# Designing a minibinder against an endonuclease/exonuclease/phosphatase domain

Target, an endonuclease/exonuclease/phosphatase domain-containing protein from Endopterygota: MKILQLNLNYCEAADDLLMQNTRKLKLDLVLIAEPYRHLDTQFRELDNTHKAIIWSCGKLPFQGVVSNREDGFVAARIGIDSIRFYSCYAPPSLSIEQFSKFLDRLTEDARQYFPVAIAGDFNSWAVDWGSRFTNARGKVLLEAMATLDVVRLNIGNTHTYTKRGASSMVDLTFVSSRLTRRSHS

Starting binder, 94 residues: SPKPGELVINQISMGGGKEKLQRAKKAKNLEEVLKLALEIFKDHFPEKEAKELMKELEKIIKESGGKMTPKEAAEMQNVIFQKAKMEKIAAALN

Predicted complex (target, then binder):
């Protein structure tokens, strides 16, 4: 399964280029933060804020959607392996309390399912994923994920084209430990 | 190619450029847009590529005959930026 997670920053040109390239890149699934198009179709699932999308752009069917979509994440089961995917967007404007409540909802949902893959833009800094320092959001995120049977995919499992700032490392992926033998790149 | 049963997740962040992109949308004049555009390109691409993208933007503005507003120039900068990023994604996934 080939998956792309990206933040479009509400850019139409980026969305157009993505749509033009999904077949060329042989993508099965796209996890979008800050989308341009908010179309609710049988191939797209949105969170309650319309800021996180799961897009099945390949031949893999959705096998279910969480009935209570949340602010900041949407979840769906995808493919024969029935992995529950989460597309997340946590705005930097959230207070630490609001961010902690978002993580409580996310982890409460994810704890009920196996295997899980959680990906998105968390707008959080930690030395653990290449930031110069750990901020309050990074600490709470680490603590929240420690309550799940998940591991963070290392930089070697993610690829960015720009390395000029530590802030570029706010897009993160956490997967059930069973998946690490299957998700290594 | 991934091995059978491998899950491949590729992530692309716009992290460090987002604040500068928002400032470019609010720029009061073309000079401010061009300064921010160069900063964004240098933050995401090697210096040689960043200068080439900057030349592309400057050429488009020049061809407009001075009719391009700061907002239109900021939009064009974002189009150039996103195209260049998508080309890098395509190269890395092949």
């Amino acid at each position: 399964m080939k998956i792309l997670q990206l933040n479009l920053n509400y850019c139409e040109a980026a969305d157009d280029l993505l749509m033009q390239n999904t077949r060329k890149l042989k993508l099965d699934l796209v996890l979008i933060a800050e989308p341009y198009r908010h179309l609710d179709t049988q191939f797209r699932e949105l969170d309650n804020t319309h800021k996180a999308i799961i897009w099945s752009c390949g031949k893999l069917p959705f096998q279910g959607v969480v009935s209570n979509r949340e602010d900041g994440f949407v979840a769906a089961r995808i493919g024969i392996d029935s992995i529950r995917f989460y597309s997340c967007y946590a705005p930097p404007s959230l207070s630490i309390e609001q961010f902690s409540k978002f993580l409580d909802r996310l982890t409460e949902d994810a704890r009920q399912y196996f295997p899980v893959a959680i990906a998105g833009d968390f707008n959080s800094w930690a030395v653990d994923w290449g930031s110069r320092f750990t901020n309050a959001r990074g600490k709470v995120l680490l603590e929240a994920m420690a309550t799940l049977d998940v591991v963070r995919l290392n930089i070697g499992n993610t690829h960015t084209y720009t390395k000029r700032g530590a802030s570029s490392m706010v897009d993160l992926t956490f997967v059930s430990s069973r998946l690490t033998r299957r998700s290594h790149s | 190619s991934p091995k059978p049963g491998e899950l491949v997740i590729n992530q692309i962040s716009m992290g460090g450029g987002k604040e500068k992109l928002q400032r470019a949308k609010k720029a009061k004049n073309l000079e401010e847009v061009l300064k921010l555009a160069l900063e964004i390109f240098k933050d995401h691409f090697p210096e040689k590529e960043a200068k080439e993208l900057m030349k592309e933007l400057e050429k488009i503005i020049k061809e407009s005959g001075g009719k391009m507003t700061p907002k239109e120039a900021a939009e064009m900068q974002n189009v150039i930026f996103q195209k260049a990023k998508m080309e890098k994604i395509a190269a890395a996934l092949n």

The binder's strand pairs with the target's first strand through backbone hydrogen bonds to Met1, Ile3 and Gln5. Its fourth helix lies against the target's Ala13, Ala14, Leu17 and Leu18, while its first two helices reach nearby loops. Every structure and effect reported here is computed, not measured.

Each round edits the current lead, initially the starting binder.

## Round 1

Against the current lead, the Leu21→Pro + Lys42→Gly variant loses on predicted affinity. Originally, Leu21 in helix 1 grazes the target's Asn9, and the backbone of Lys42 in helix 2 hydrogen-bonds to the target's Arg164. The variant cannot be placed reliably. Proline and glycine both tend to destabilize helices, so either could be responsible.

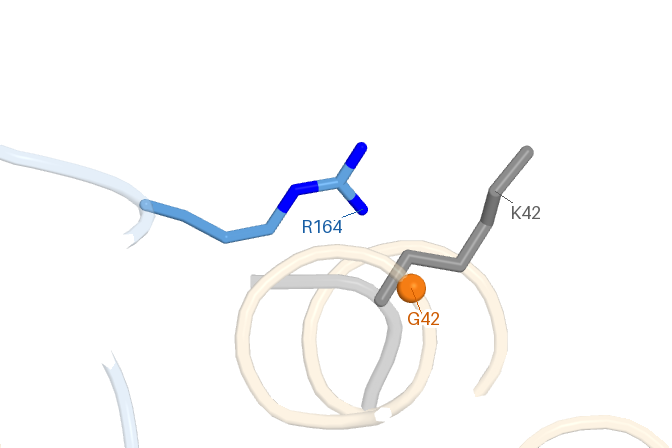
Lys42→Gly overlaid on the earlier pose near Arg164, with the old side chain gray, the new orange and target residues blue. In every panel, a dashed line is a polar contact in that particular model; the text counts only contacts that most of the models share.

## Round 2

The Ile9→Val variant is expected to bind about equally well. Ile9, on the strand, rests against the target's Ile3, Leu153 and Thr173. Valine keeps the branched, hydrophobic character that suits a strand, although its pose is uncertain.

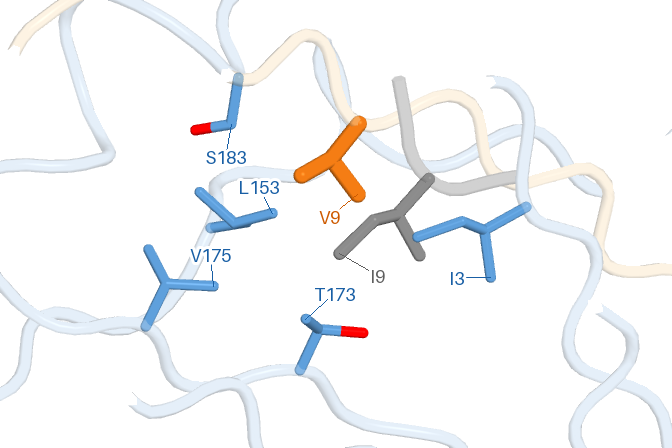
Ile9→Val overlaid on the earlier pose near the target's Ile3, Leu153 and Thr173.

## Round 3

Put simply, Lys42→Gly alone leaves predicted binding much as before. The pose is again uncertain, but the original bond to the target's Arg164 uses only backbone atoms. The tie suggests that proline, alone or with glycine, caused the loss in round 1.

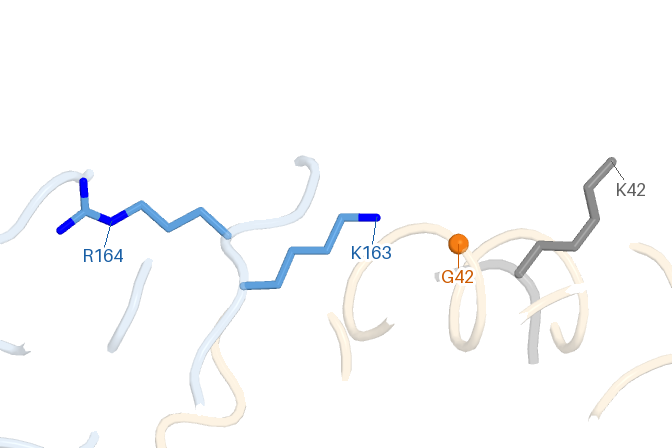
Lys42→Gly beside the target's Lys163 and Arg164.

## Round 4

With Asp43→Phe + His44→Arg, the predicted hold is looser. In helix 2, Asp43 originally skims the target's Thr162 and Arg164, and His44 leans on that threonine. Bulkier side chains may fit this polar loop poorly, but no dependable pose shows how.

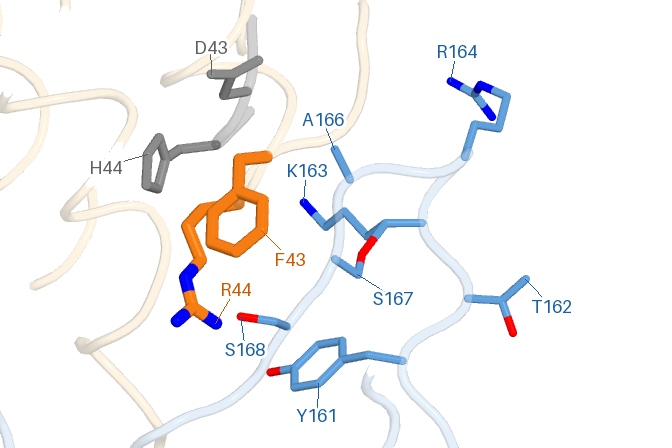
Asp43→Phe + His44→Arg near the target's Thr162 and Arg164.

## Round 5

The Asn10→Tyr variant wins on predicted affinity by a large margin and becomes the current lead. This strand position keeps its backbone bonds to the target's Ile3 and Gln5, and the ring adds contact with the target's His159. Tyrosine favors strands more than asparagine does, so it may also steady the pairing.

Helix 1 adjusts too. The binder's Leu21 and Lys25 engage the target's Asn9, while its Lys18 gives up a salt bridge to the target's Glu34 and gains a hydrogen bond to Asn123.

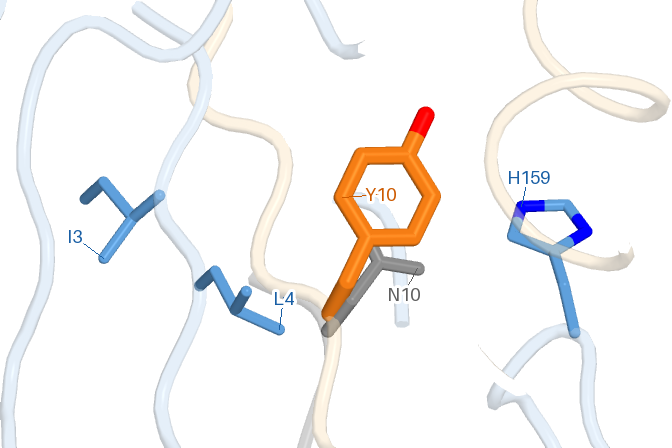
Asn10→Tyr with the target's Ile3, Leu4 and His159.

## Round 6

The Lys18→Glu + Lys25→Arg variant is predicted to bind far worse, and its pose shifts. In helix 1, Arg25 preserves the lysine's bond to the backbone of the target's Asn9. Position 18 changes more: lysine's salt bridge to the target's Asp121 and bond to Asn123 disappear. Glutamate hydrogen-bonds to the target's Asn7 but sits near its Glu34, Asp121 and Asp171, making charge repulsion the likely cause.

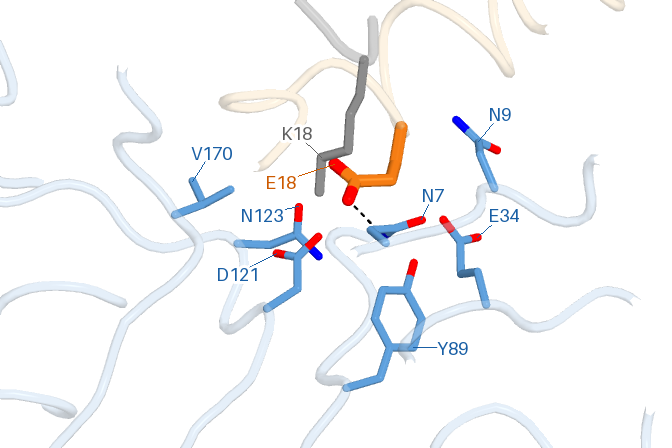
Lys18→Glu among the target's Asn7, Glu34, Asp121 and Asn123.

## Round 7

Together, Gln11→Thr + Leu93→Asn make the binder stick more tightly in the prediction, and both are carried forward. On the strand, Gln11 hydrogen-bonds to the target's Gln5 and Thr173, whereas Thr11 instead contacts its Ile155. Near the end of helix 4, Leu93 touches the target's Lys2 and Leu25, whereas Asn93 hydrogen-bonds to that lysine and the leucine's backbone. Threonine's strand preference or asparagine's new bonds could explain the gain, but their effects cannot be separated.

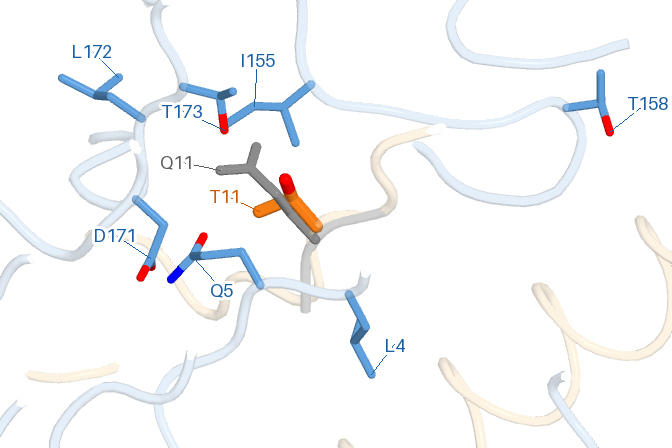
Gln11→Thr near the target's Gln5, Ile155 and Thr173.

## Round 8

With Gly5→Trp + Glu75→Gln, predicted binding is on par with the current lead. Loop position 5 only brushes the target's Asp81 with either residue, so the large ring apparently finds no pocket. Gln75 in helix 4 meets the target's Cys11 more closely than glutamate does, without net benefit to the pair.

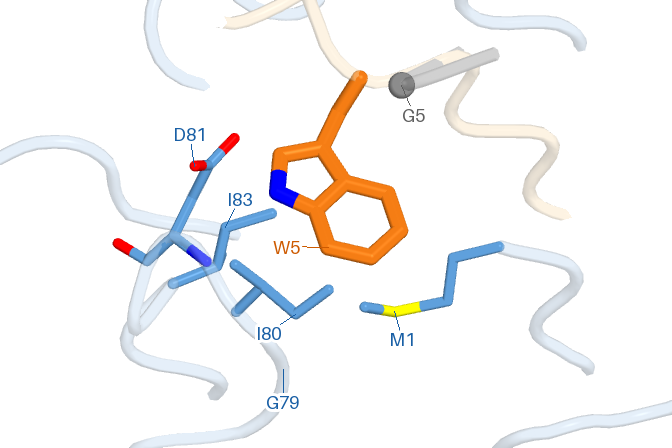
Gly5→Trp near the target's Asp81.

## Round 9

Against the current lead, His44→Arg ties on predicted affinity. Histidine makes glancing contact with the target's Tyr161 and Thr162, while arginine hydrogen-bonds to its Ser167 and the Ser168 backbone. Such bonds may merely replace bonds to water. The tie casts suspicion on Asp43→Phe in round 4, although the lead has since changed.

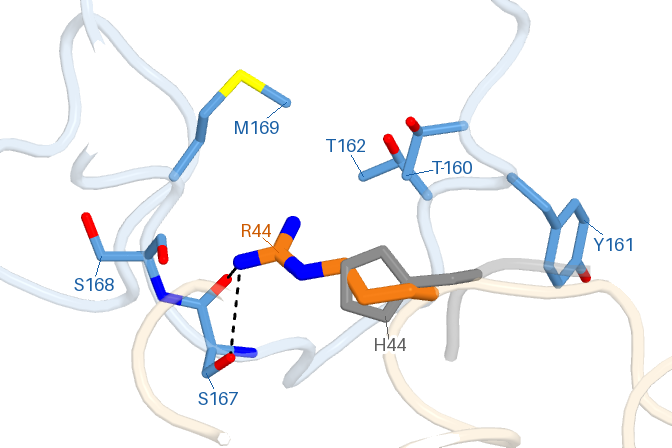
His44→Arg near the target's Tyr161, Thr162, Ser167 and Ser168.

## Round 10

The Val8→Asn variant is expected to bind about equally well. Asparagine adds contact with the target's Lys2 and retains the strand's bonds to Met1 and Ile3. These are backbone bonds, which probably explains the tolerance.

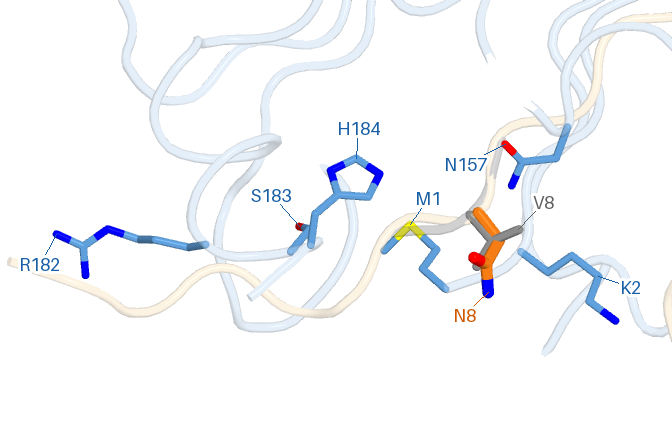
Val8→Asn beside the target's Met1 and Lys2.

## Round 11

Lys3→Ser leaves the binder's modelled grip essentially unchanged. Lysine, in the opening loop, has no lasting partner, and serine only skims the target's Asp81 and Arg178. This position appears peripheral.

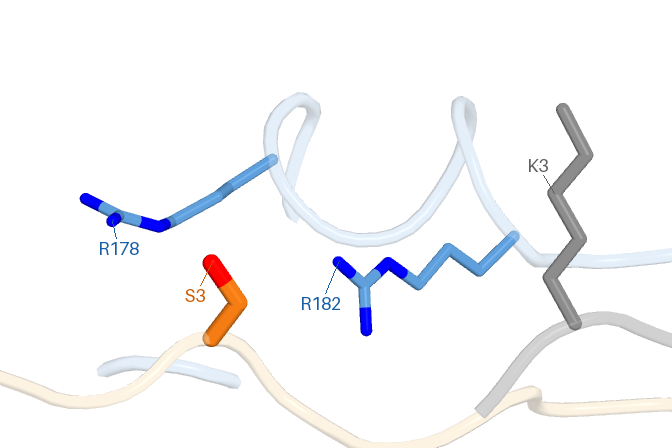
Lys3→Ser near the target's Arg178 and Arg182, with the old binder overlaid on the new pose.

## Round 12

With Lys83→Tyr, predicted binding stays level. Both residues lie against the target's Leu17 from helix 4, so lysine's hydrocarbon stem may serve as well as a ring. A new salt bridge from the binder's Glu87 to the target's Lys24 brings no evident advantage.

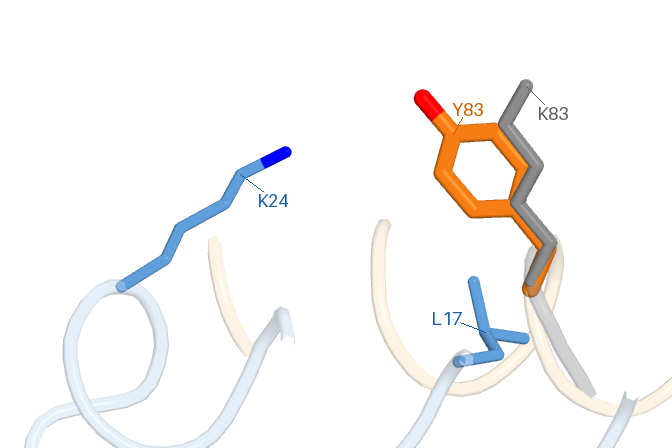
Lys83→Tyr near the target's Leu17 and Lys24.

## Round 13

The Tyr10→Phe variant ties on predicted affinity. Phenylalanine keeps the backbone bonds to the target's Ile3 and Gln5 and touches its His159, a contact tyrosine makes only in some models. The hydroxyl seems dispensable, pointing to the ring as the useful feature in round 5.

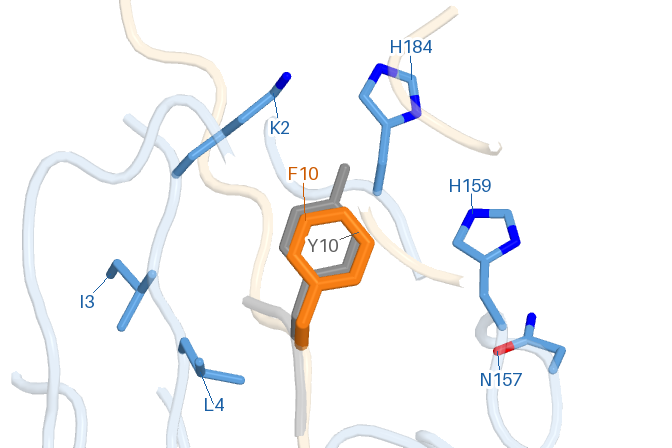
Tyr10→Phe with the target's Ile3, Leu4 and His159.

## Round 14

The Lys18→Glu + Ala91→Val variant is predicted to bind far worse. Position 91 in helix 4 has no persistent target contact before or after. Glu18 again forfeits lysine's bonds to the target's Asp121 and Asn123 and faces its Glu34, Asp121 and Asp171. Two large losses sharing this edit strongly suggest that the charge reversal is responsible.

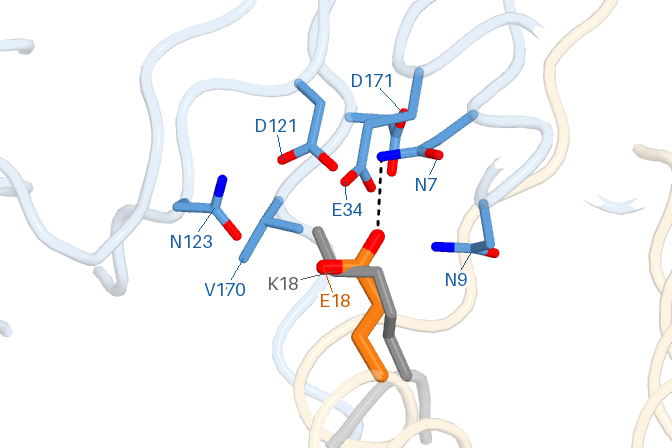
Lys18→Glu near the target's Glu34, Asp121, Asn123 and Asp171.

## Round 15

Put simply, Asn78→Leu tightens predicted binding, and the variant becomes the current lead. In helix 4, asparagine hydrogen-bonds to the target's Asn9 and the Leu8 backbone, whereas leucine settles against its Cys11. Nonpolar contact and leucine's greater helix preference plausibly outweigh the lost bonds. The binder's opening loop also gains contacts with the target's Lys2, Arg182 and His184.

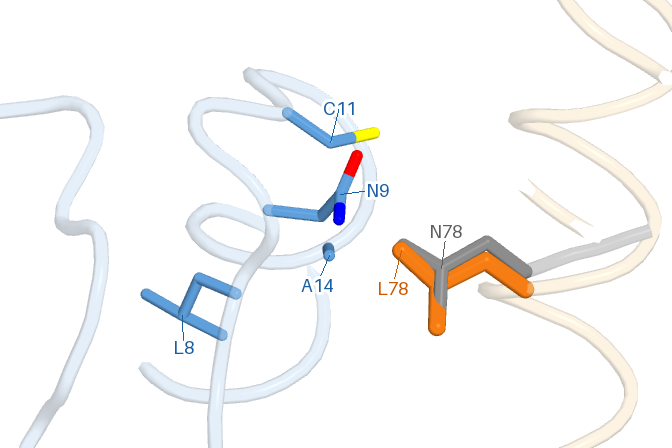
Asn78→Leu near the target's Leu8, Asn9 and Cys11.

## Round 16

With Val8→Gln, predicted binding matches the current lead. The side chain exchanges contact with the target's His184 for its Lys2, and the opening loop's recent contacts lapse. As in round 10, the backbone bonds to the target's Met1 and Ile3 persist and apparently matter more.

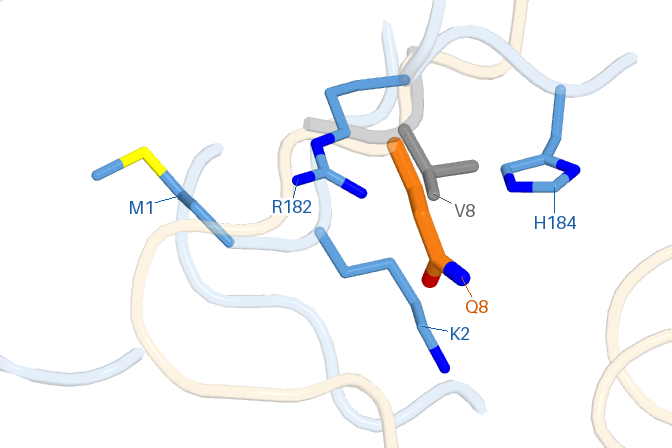
Val8→Gln near the target's Met1, Lys2 and His184.

## Round 17

Against the current lead, Ala90→Met ties on predicted affinity. From helix 4, alanine scarcely reaches the target's Lys24 and Leu25, while methionine lies against both. The contacts do not explain why this brings no gain.

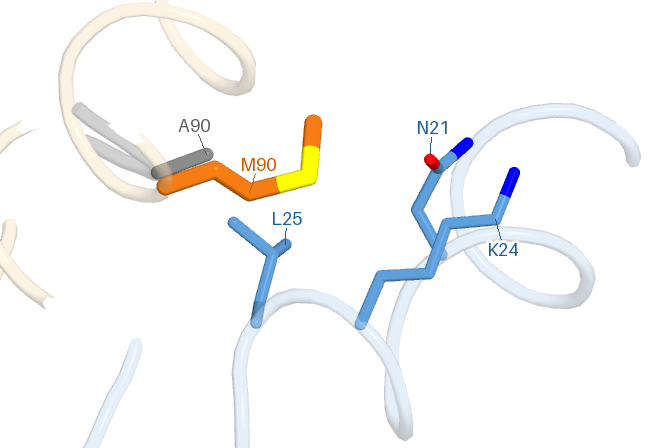
Ala90→Met beside the target's Lys24 and Leu25.

## Round 18

The Leu7→Phe variant is expected to bind about equally well. Both strand residues contact the target's Met1, Ile3, Ile83 and Leu179. Phenylalanine trades the target's Phe85 for Val175 and loses a backbone bond to Arg182. This hydrophobic patch seems to accept either shape.

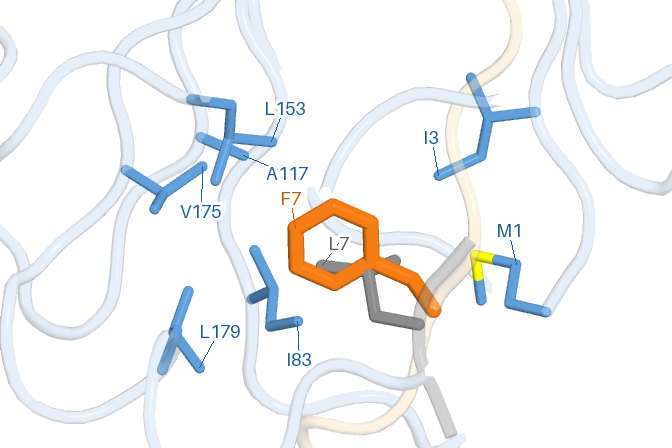
Leu7→Phe among the target's Met1, Ile3, Ile83, Val175 and Leu179.

## What this target wants from a binder

The best design is the round 15 lead, carrying Asn10→Tyr + Gln11→Thr + Asn78→Leu + Leu93→Asn. Its modelled interface is confident, and it is predicted to bind far better than the starting binder.

Final sequence: SPKPGELVIYTISMGGGKEKLQRAKKAKNLEEVLKLALEIFKDHFPEKEAKELMKELEKIIKESGGKMTPKEAAEMQLVIFQKAKMEKIAAANN

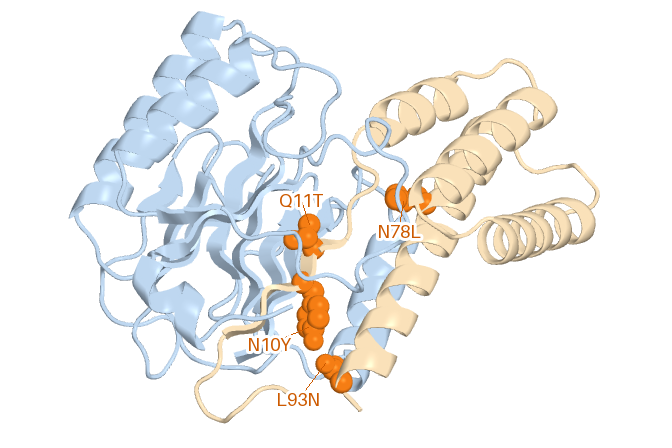
The final complex, with the target pale blue, the binder pale orange and side chains that differ from the start as orange spheres.

The predictions favor a binder strand paired with the target's Met1, Ile3 and Gln5, with hydrophobic side chains at binder positions 7 and 9 and an aromatic ring at 10. Position 8 contributes chiefly its backbone and accepts polar replacements. In helix 1, they favor a positive charge at 18, where lysine bridges the target's Glu34 and Asp121 in the final model.

Along helix 4, they favor leucine at 78 against the target's Cys11. The binder's Val79, Met86 and Ile89, never varied, extend this nonpolar face along the target's helix from Ala13 to Leu25. Threonine at 11 and asparagine at 93 are supported as a pair.

The predictions argue most strongly against a negative charge at binder position 18, and more tentatively against proline at 21 and phenylalanine at 43. Extra bulk at 5, 83 or 90 and extra hydrogen bonds from 44 offer no computed advantage.